# Fitting a nanobody to the helical face of an acylphosphatase

This site asks a binder to handle two kinds of chemistry at once. On a largely helical face of an acylphosphatase from Gammaproteobacteria, aromatic and aliphatic side chains lie among glutamines, serines and charged residues. Covering the nonpolar groups tends to pay, but burying their polar neighbours is costly unless their hydrogen bonds to water are replaced. All the structures and binding changes described here are computed, and none has been measured in the lab.

Target sequence: MKKIQVKVNGKVQGVWFRQSTKQVAQELGIVGYAHNLPDSSVDVVAIGEEESIRQLIHFLEKGPELALVTGITISDYHGAGFTSFTTD

Starting nanobody: QVQLQESGGGLVQAGGSLRLSCAASGNTSGIIISGWYRQAPGKEREFVAGILKDGGTGYADSVKGRFTISRDNAKNTVYLQMNSLKPEDTAVYYCAVTSLIRTPSKRLPSYWGQGTQVTVSS

A model of the two together, with the target as the first chain:
Amino acid sequence: MKKIQVKVNGKVQGVWFRQSTKQVAQELGIVGYAHNLPDSSVDVVAIGEEESIRQLIHFLEKGPELALVTGITISDYHGAGFTSFTTD
Amino acid sequence: QVQLQESGGGLVQAGGSLRLSCAASGNTSGIIISGWYRQAPGKEREFVAGILKDGGTGYADSVKGRFTISRDNAKNTVYLQMNSLKPEDTAVYYCAVTSLIRTPSKRLPSYWGQGTQVTVSS
């Protein structure tokens, strides 16, 4: 199991980003969350199989069509576990 | 591979309605996200409406209350009902999907239709 936290920068709020990420995560068997941050970025925590996590990262780099992802920052996640993938 | 074919475009007067269809064929069982996008001459392509595998929908602010996305799973078809059309809705409308390929290497390819023209005259 791989545990990551991703900060997604760009035009990523109000563009269906969190809901699209949730759908992808659920299909990949990934748990965690996608939350809007006050600085207009999106905070994604993801726990899952290594290949599933790799594919989620690939999705996050592009985002849905309305999003303009200017960059992502990936770090190891050391916090509590999850039973599902949620949005705020 | 998924092939997408849009239909239902045309010329309509302002205030009128059109219904767009996006028929999917090929390996459609992996589709998890379906959406409608549009591009007016000289402008960037923009999201119009989307529908998730779980049934959740989303809309661009410019079309909320006027457009409705829906899906008929038996026909592998996604619809966009466009009401109260305005000249600024004039664009080529594209459908697009994201699929999950569940082979040993999981992949999330996107597929696009060729587009259908919608022209709204004043």

In the starting model, the nanobody's CDR1 and CDR2 loops lie against the target helix carrying W16, Q23 and E27. CDR3 reaches across to target S52 and Q55, while the framework meets target E65 and L66. Each design adds one nanobody mutation to the baseline, meaning the best design so far.

## 1. I33Y

I33Y is expected to reduce affinity sharply. This CDR1 isoleucine rests against target W16 and S20, and with tyrosine the nanobody can no longer be placed reliably. A large, rigid ring probably does not fit here.

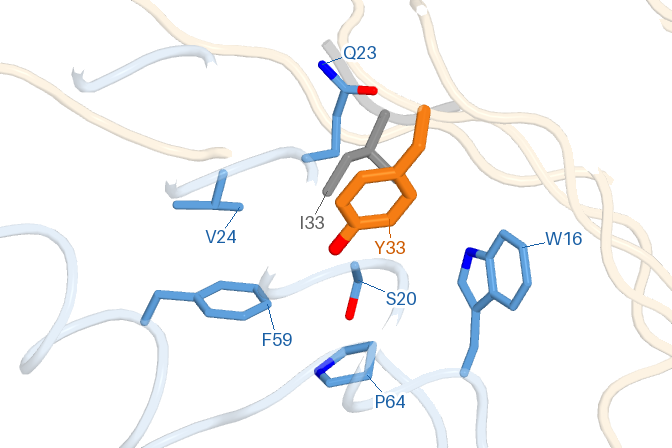
I33Y near target W16, S20 and F59, with the old side chain gray, the new one orange and target residues blue. Only one of the repeated predictions is pictured each time, with dashes for its possible hydrogen bonds; the discussion ignores those that don't recur across predictions.

## 2. G50P

G50P is computed to be unfavorable. The CDR2 glycine only grazes target W16, and the proline variant has no dependable binding orientation. Proline restricts the backbone and removes an amide hydrogen, either of which might disturb the base of the loop.

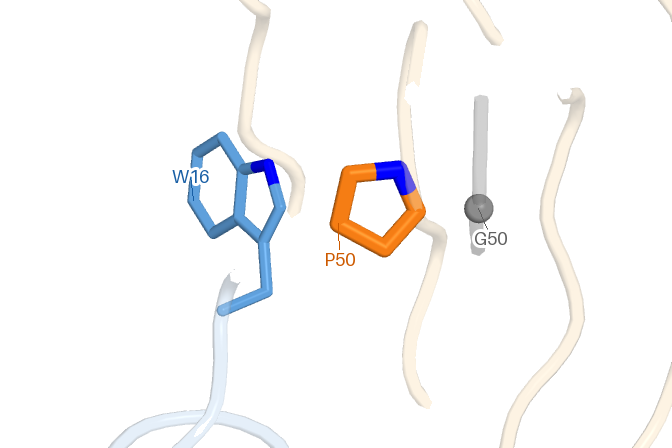
G50P beside target W16.

## 3. I33F

With I33F, the modelled interface deteriorates. Isoleucine's contacts with target W16 and S20 again give way to an uncertain placement. Phenylalanine lacks tyrosine's hydroxyl, so the ring itself is the likely shared problem.

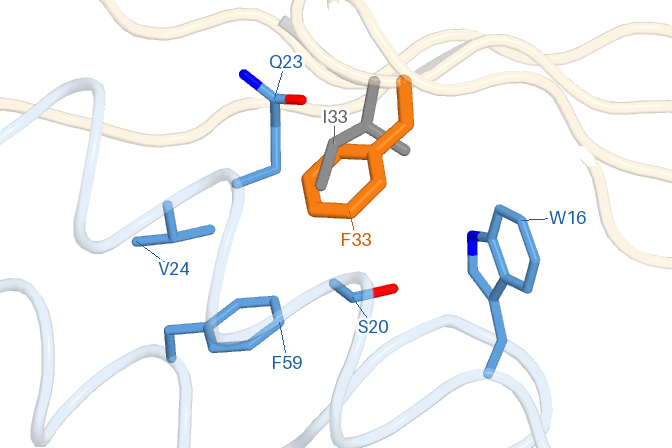
I33F among target W16, S20, Q23, V24 and F59.

## 4. K53R

K53R is expected to reduce affinity. Arginine preserves this CDR2 residue's salt bridge to target E27 and backbone hydrogen bond to target Q23. The losses lie elsewhere, including nanobody R102's salt bridge to the same glutamate and nanobody K106's hydrogen bond to target S52. Accommodating the broader guanidinium group may unsettle other contacts.

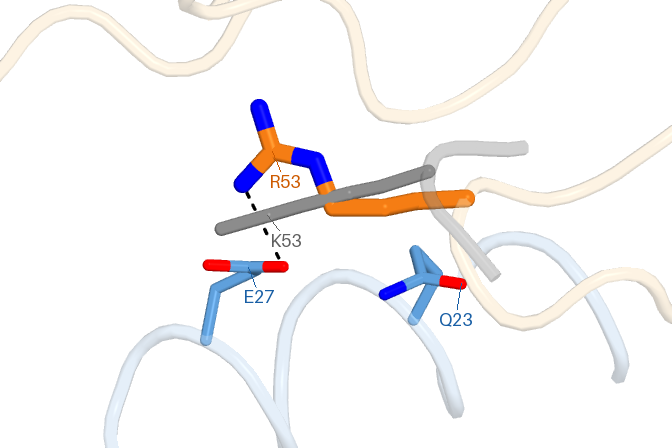
K53R with target Q23 and E27.

## 5. R102T

R102T leaves predicted affinity about the same and is not retained. The CDR3 arginine forms a salt bridge with target E27 and hydrogen bonds to its backbone, whereas threonine makes no consistent contact. Nanobody K106 gains contact with target E51, so either that compensates or the arginine contributes little overall.

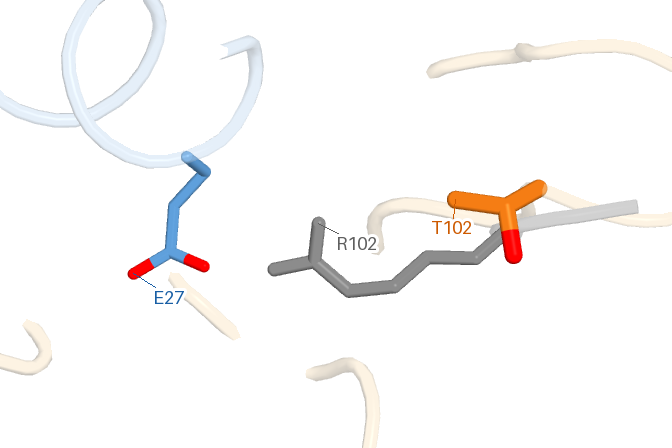
R102T near target E27.

## 6. S105N

S105N is computed to be neutral, and the baseline stands. Serine and asparagine both just brush target E51, suggesting that this CDR3 side chain is too peripheral for a modest polar exchange to matter.

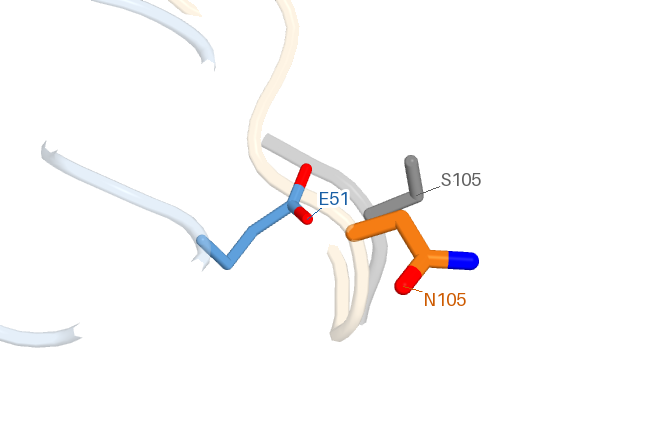
S105N beside target E51.

## 7. L108H

The modelled interface deteriorates with L108H. The CDR3 leucine lies against target V24 and Q55, but histidine meets target F59 instead, and the nanobody shifts. Its R102 loses both polar interactions with target E27, and its K106 leaves target L28. A flat, polar ring seems a poor substitute for leucine here.

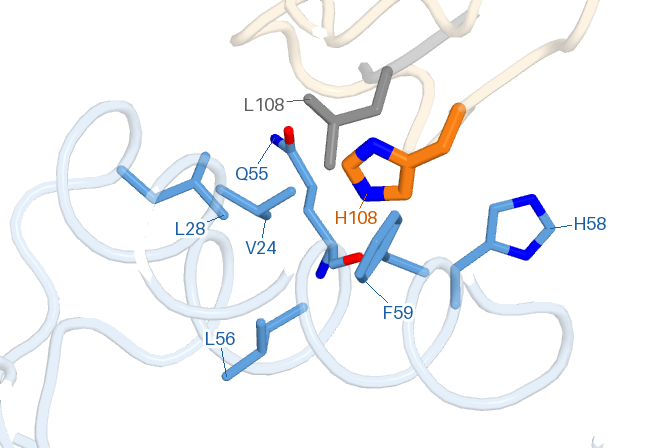
L108H among target V24, L28, Q55 and F59.

## 8. K53Q

K53Q is computed to be unfavorable. Neutral glutamine cannot keep the salt bridge to target E27, and the backbone hydrogen bonds from nanobody positions 53 and 54 to target Q23 also disappear. Together with K53R, this suggests that both lysine's charge and its shape matter.

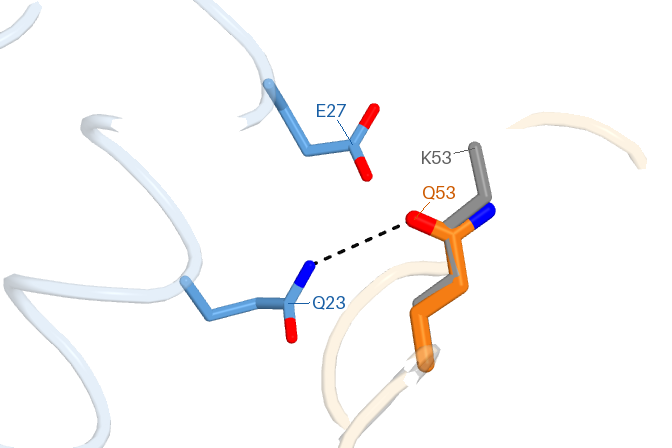
K53Q with target Q23 and E27.

## 9. I32R

A large reduction in affinity is expected from I32R. The CDR1 isoleucine covers target V24 and E27, while arginine yields no trustworthy arrangement of the complex. Despite the nearby glutamate, putting a long, charged side chain against valine probably costs more than any salt bridge could return.

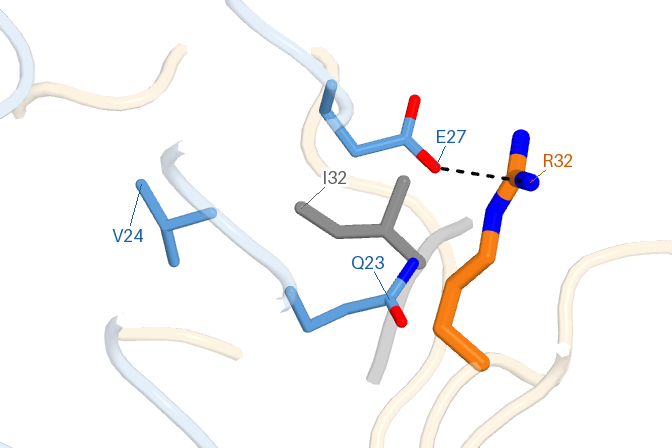
I32R near target Q23, V24 and E27.

## 10. L108N

L108N is expected to reduce affinity. Asparagine gives up leucine's contacts with target V24 and Q55 and only skims target F59. Farther away, nanobody Y37 and F47 lose target E65 and L66, respectively. The shorter, polar side chain probably offers too little nonpolar surface.

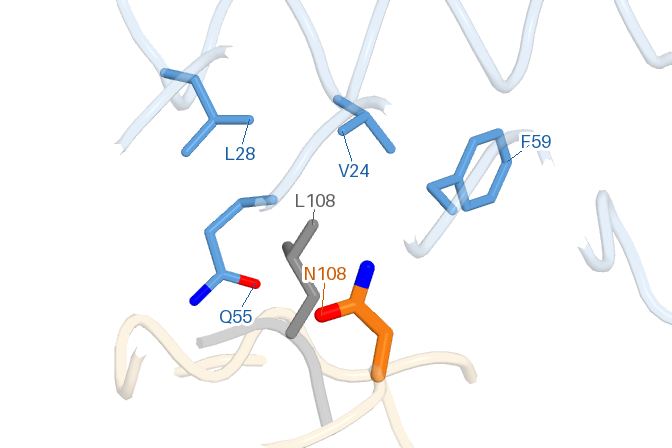
L108N among target V24, L28, Q55 and F59.

## 11. L108S

L108S is also computed to be unfavorable. Serine likewise loses target V24 and Q55. Nanobody T103 gains a backbone hydrogen bond to that glutamine, but nanobody K106 loses its contacts with target L28 and S52, and nanobody R107 approaches the like charge of target K62. All three polar replacements point toward a preference for hydrophobic bulk at position 108.

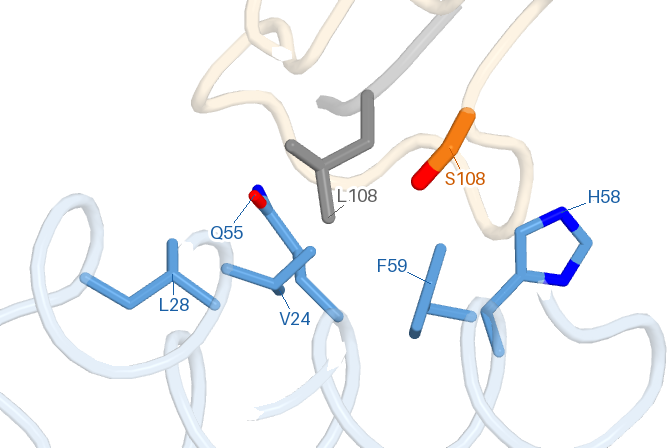
L108S with target V24, L28, Q55 and F59.

## 12. L52A

L52A is expected to enhance affinity, and this design becomes the baseline. The CDR2 leucine touches target W16, Q19 and Q23, and alanine gives up only the Q19 contact among these. Elsewhere, nanobody K106 gains target E51, while nanobody F47 and K53 lose packing against target L66 and E27, respectively. Those exchanges do not obviously explain the gain, but a methyl group may let the loop sit against the helix with less crowding.

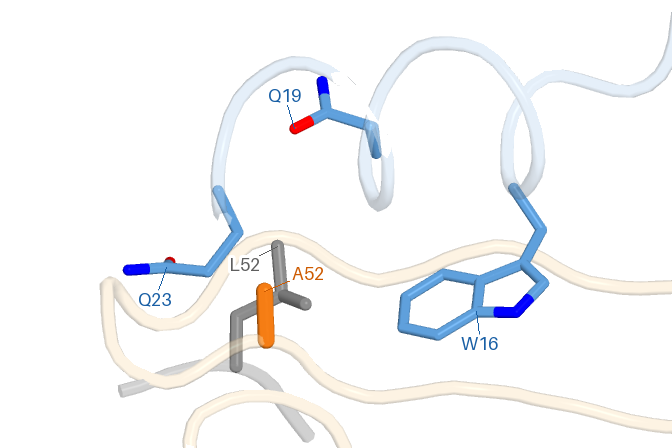
L52A beside target W16, Q19 and Q23.

## 13. R102K

Adding R102K improves the modelled interface, so the baseline is now L52A/R102K. Lysine makes only glancing contact with target E27, without arginine's salt bridge or hydrogen bond. Meanwhile, framework R45 gains a hydrogen bond to the backbone of target E65, and the backbone of nanobody K106 bonds to target E51 and Q55. That lysine also leaves target L28, and nanobody S105 loses a backbone bond to target Q55.

The benefit seems indirect, perhaps through a reseating of CDR3. Removing arginine cannot be the whole explanation, since threonine brings no gain, although that comparison is made without L52A.

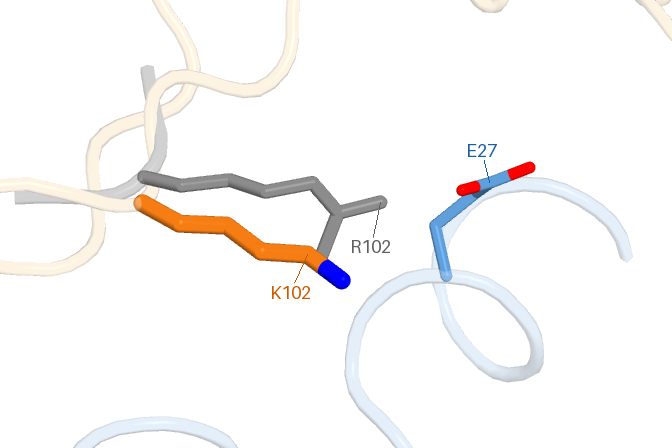
R102K near target E27.

## 14. D54N

D54N is computed to be strongly unfavorable. The CDR2 aspartate hydrogen bonds to target Q23 through its backbone, and with asparagine the binding orientation becomes uncertain. That contact does not explain the result, since asparagine has the same backbone. The carboxylate may help hold the turn in shape.

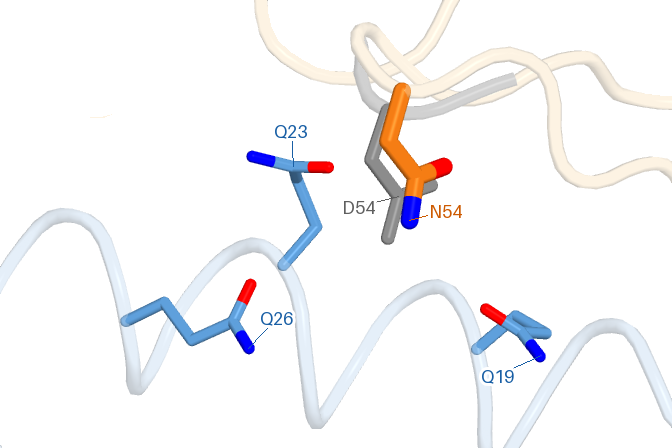
D54N laid onto the baseline's pose, with target Q19, Q23 and Q26.

## 15. A52L

The modelled interface deteriorates markedly with A52L, which restores leucine while keeping R102K. Contact with target Q19 returns, as does that between nanobody F47 and target L66. However, nanobody I33 loses target Q23, and framework R45 loses its bond to target E65. Alanine is thus preferred with either arginine or lysine at position 102, consistent with leucine crowding the helix.

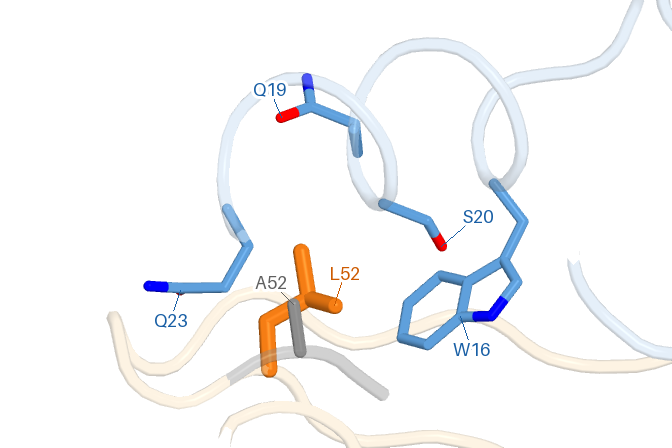
A52L beside target W16, Q19, S20 and Q23.

## 16. I32L

I32L is expected to reduce affinity. Leucine still meets target V24 and E27, and some packing is gained elsewhere, but hydrogen bonds are lost from nanobody R45, K106 and L108 to target E65, E51 and K62, respectively. Moving the side chain's branch point may be enough to change how the nanobody sits.

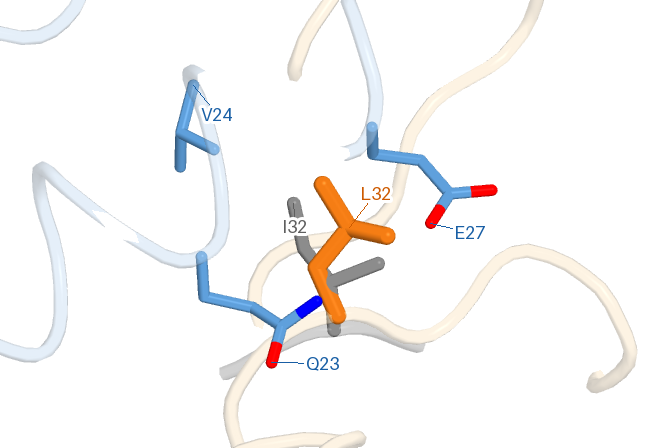
I32L with target Q23, V24 and E27.

## 17. S34G

S34G is computed to be highly unfavorable. The CDR1 serine scarcely reaches target W16, and glycine has no lasting target contact. Its neighbour I33 loses target W16 and F59, and framework R45 loses its bond to target E65, although nanobody I32 and L108 gain contacts. Serine plausibly supports the local conformation, which flexible glycine would loosen.

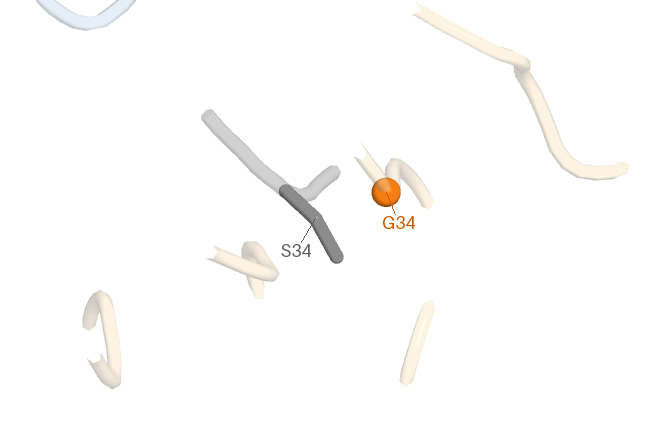
S34G, with no target residue close enough to be drawn.

## 18. K106P

K106P is expected to reduce affinity greatly. Proline stays against target E51 but loses this CDR3 lysine's backbone hydrogen bonds to target E51 and Q55, along with its bond to target S52. Contacts are also lost in CDR1, CDR2 and the framework. Proline's inability to donate a hydrogen bond is a likely cause, though its rigidity and the missing charge could contribute.

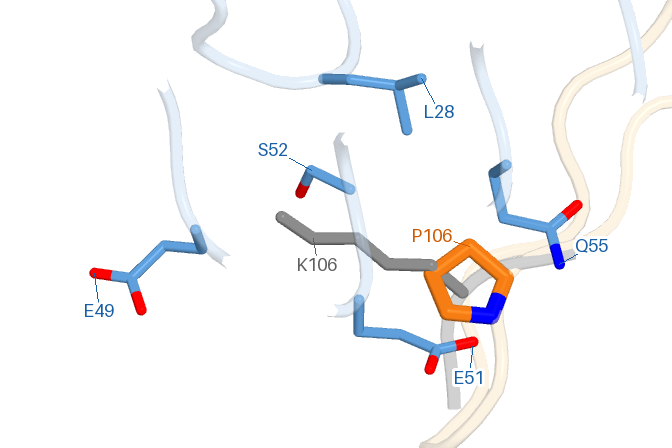
K106P among target L28, E49, E51, S52 and Q55.

## 19. R107Q

With R107Q, the modelled interface deteriorates. Both residues make only marginal contact with target Q55, yet the flanking CDR3 residues K106 and L108 lose backbone hydrogen bonds to target E51 and K62, respectively. Arginine may help maintain the loop shape that presents those groups.

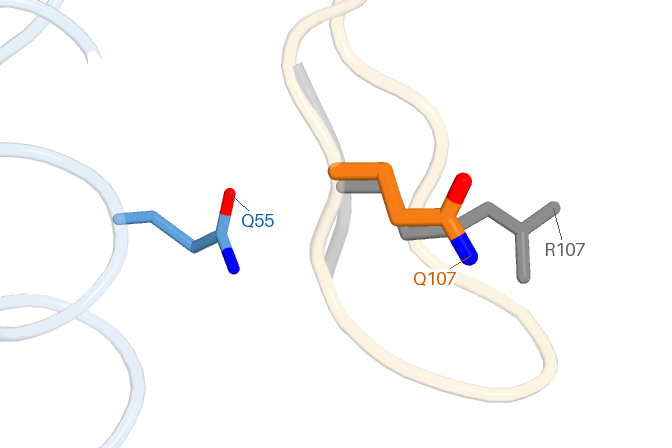
R107Q near target Q55.

## What this target asks of a binder

The best design is L52A/R102K. Its predicted interface is far better than the starting one, although confidence in that structure is only moderate.

Final nanobody: QVQLQESGGGLVQAGGSLRLSCAASGNTSGIIISGWYRQAPGKEREFVAGIAKDGGTGYADSVKGRFTISRDNAKNTVYLQMNSLKPEDTAVYYCAVTSLIKTPSKRLPSYWGQGTQVTVSS

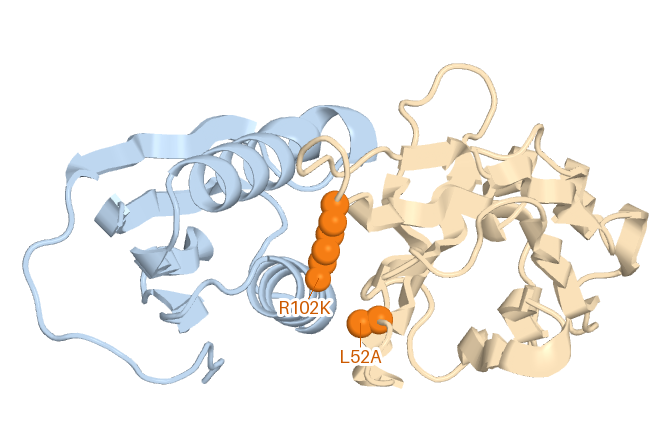
The final complex, with the target pale blue, the nanobody pale orange and the L52A/R102K side chains as orange spheres.

The predictions favor closely fitted aliphatic side chains along the target helix from W16 to E27. Nanobody I32 covers target V24 and E27, nanobody I33 lies among target W16, S20, Q23 and F59, and alanine suits position 52 better than leucine. Beside them, nanobody K53 pairs with target E27, and the backbone of nanobody K53 and D54 holds target Q23.

In CDR3, the models favor lysine at 106, bonding to target E51, S52 and Q55, and leucine at 108 against target Q55. Lysine is preferred at 102 even without a salt bridge. Framework Y37, R45, F47 and W112 complete the interface around target W16, E65, L66 and L68, though no mutation tests them.

The predictions argue against aromatic rings at nanobody position 33, arginine or leucine at 32, polar replacements at 108, and proline at 50 or 106. They also favor keeping nanobody S34, K53, D54 and R107, where even mild substitutions are computed to be unfavorable, sometimes with very little direct contact between the side chain and the target.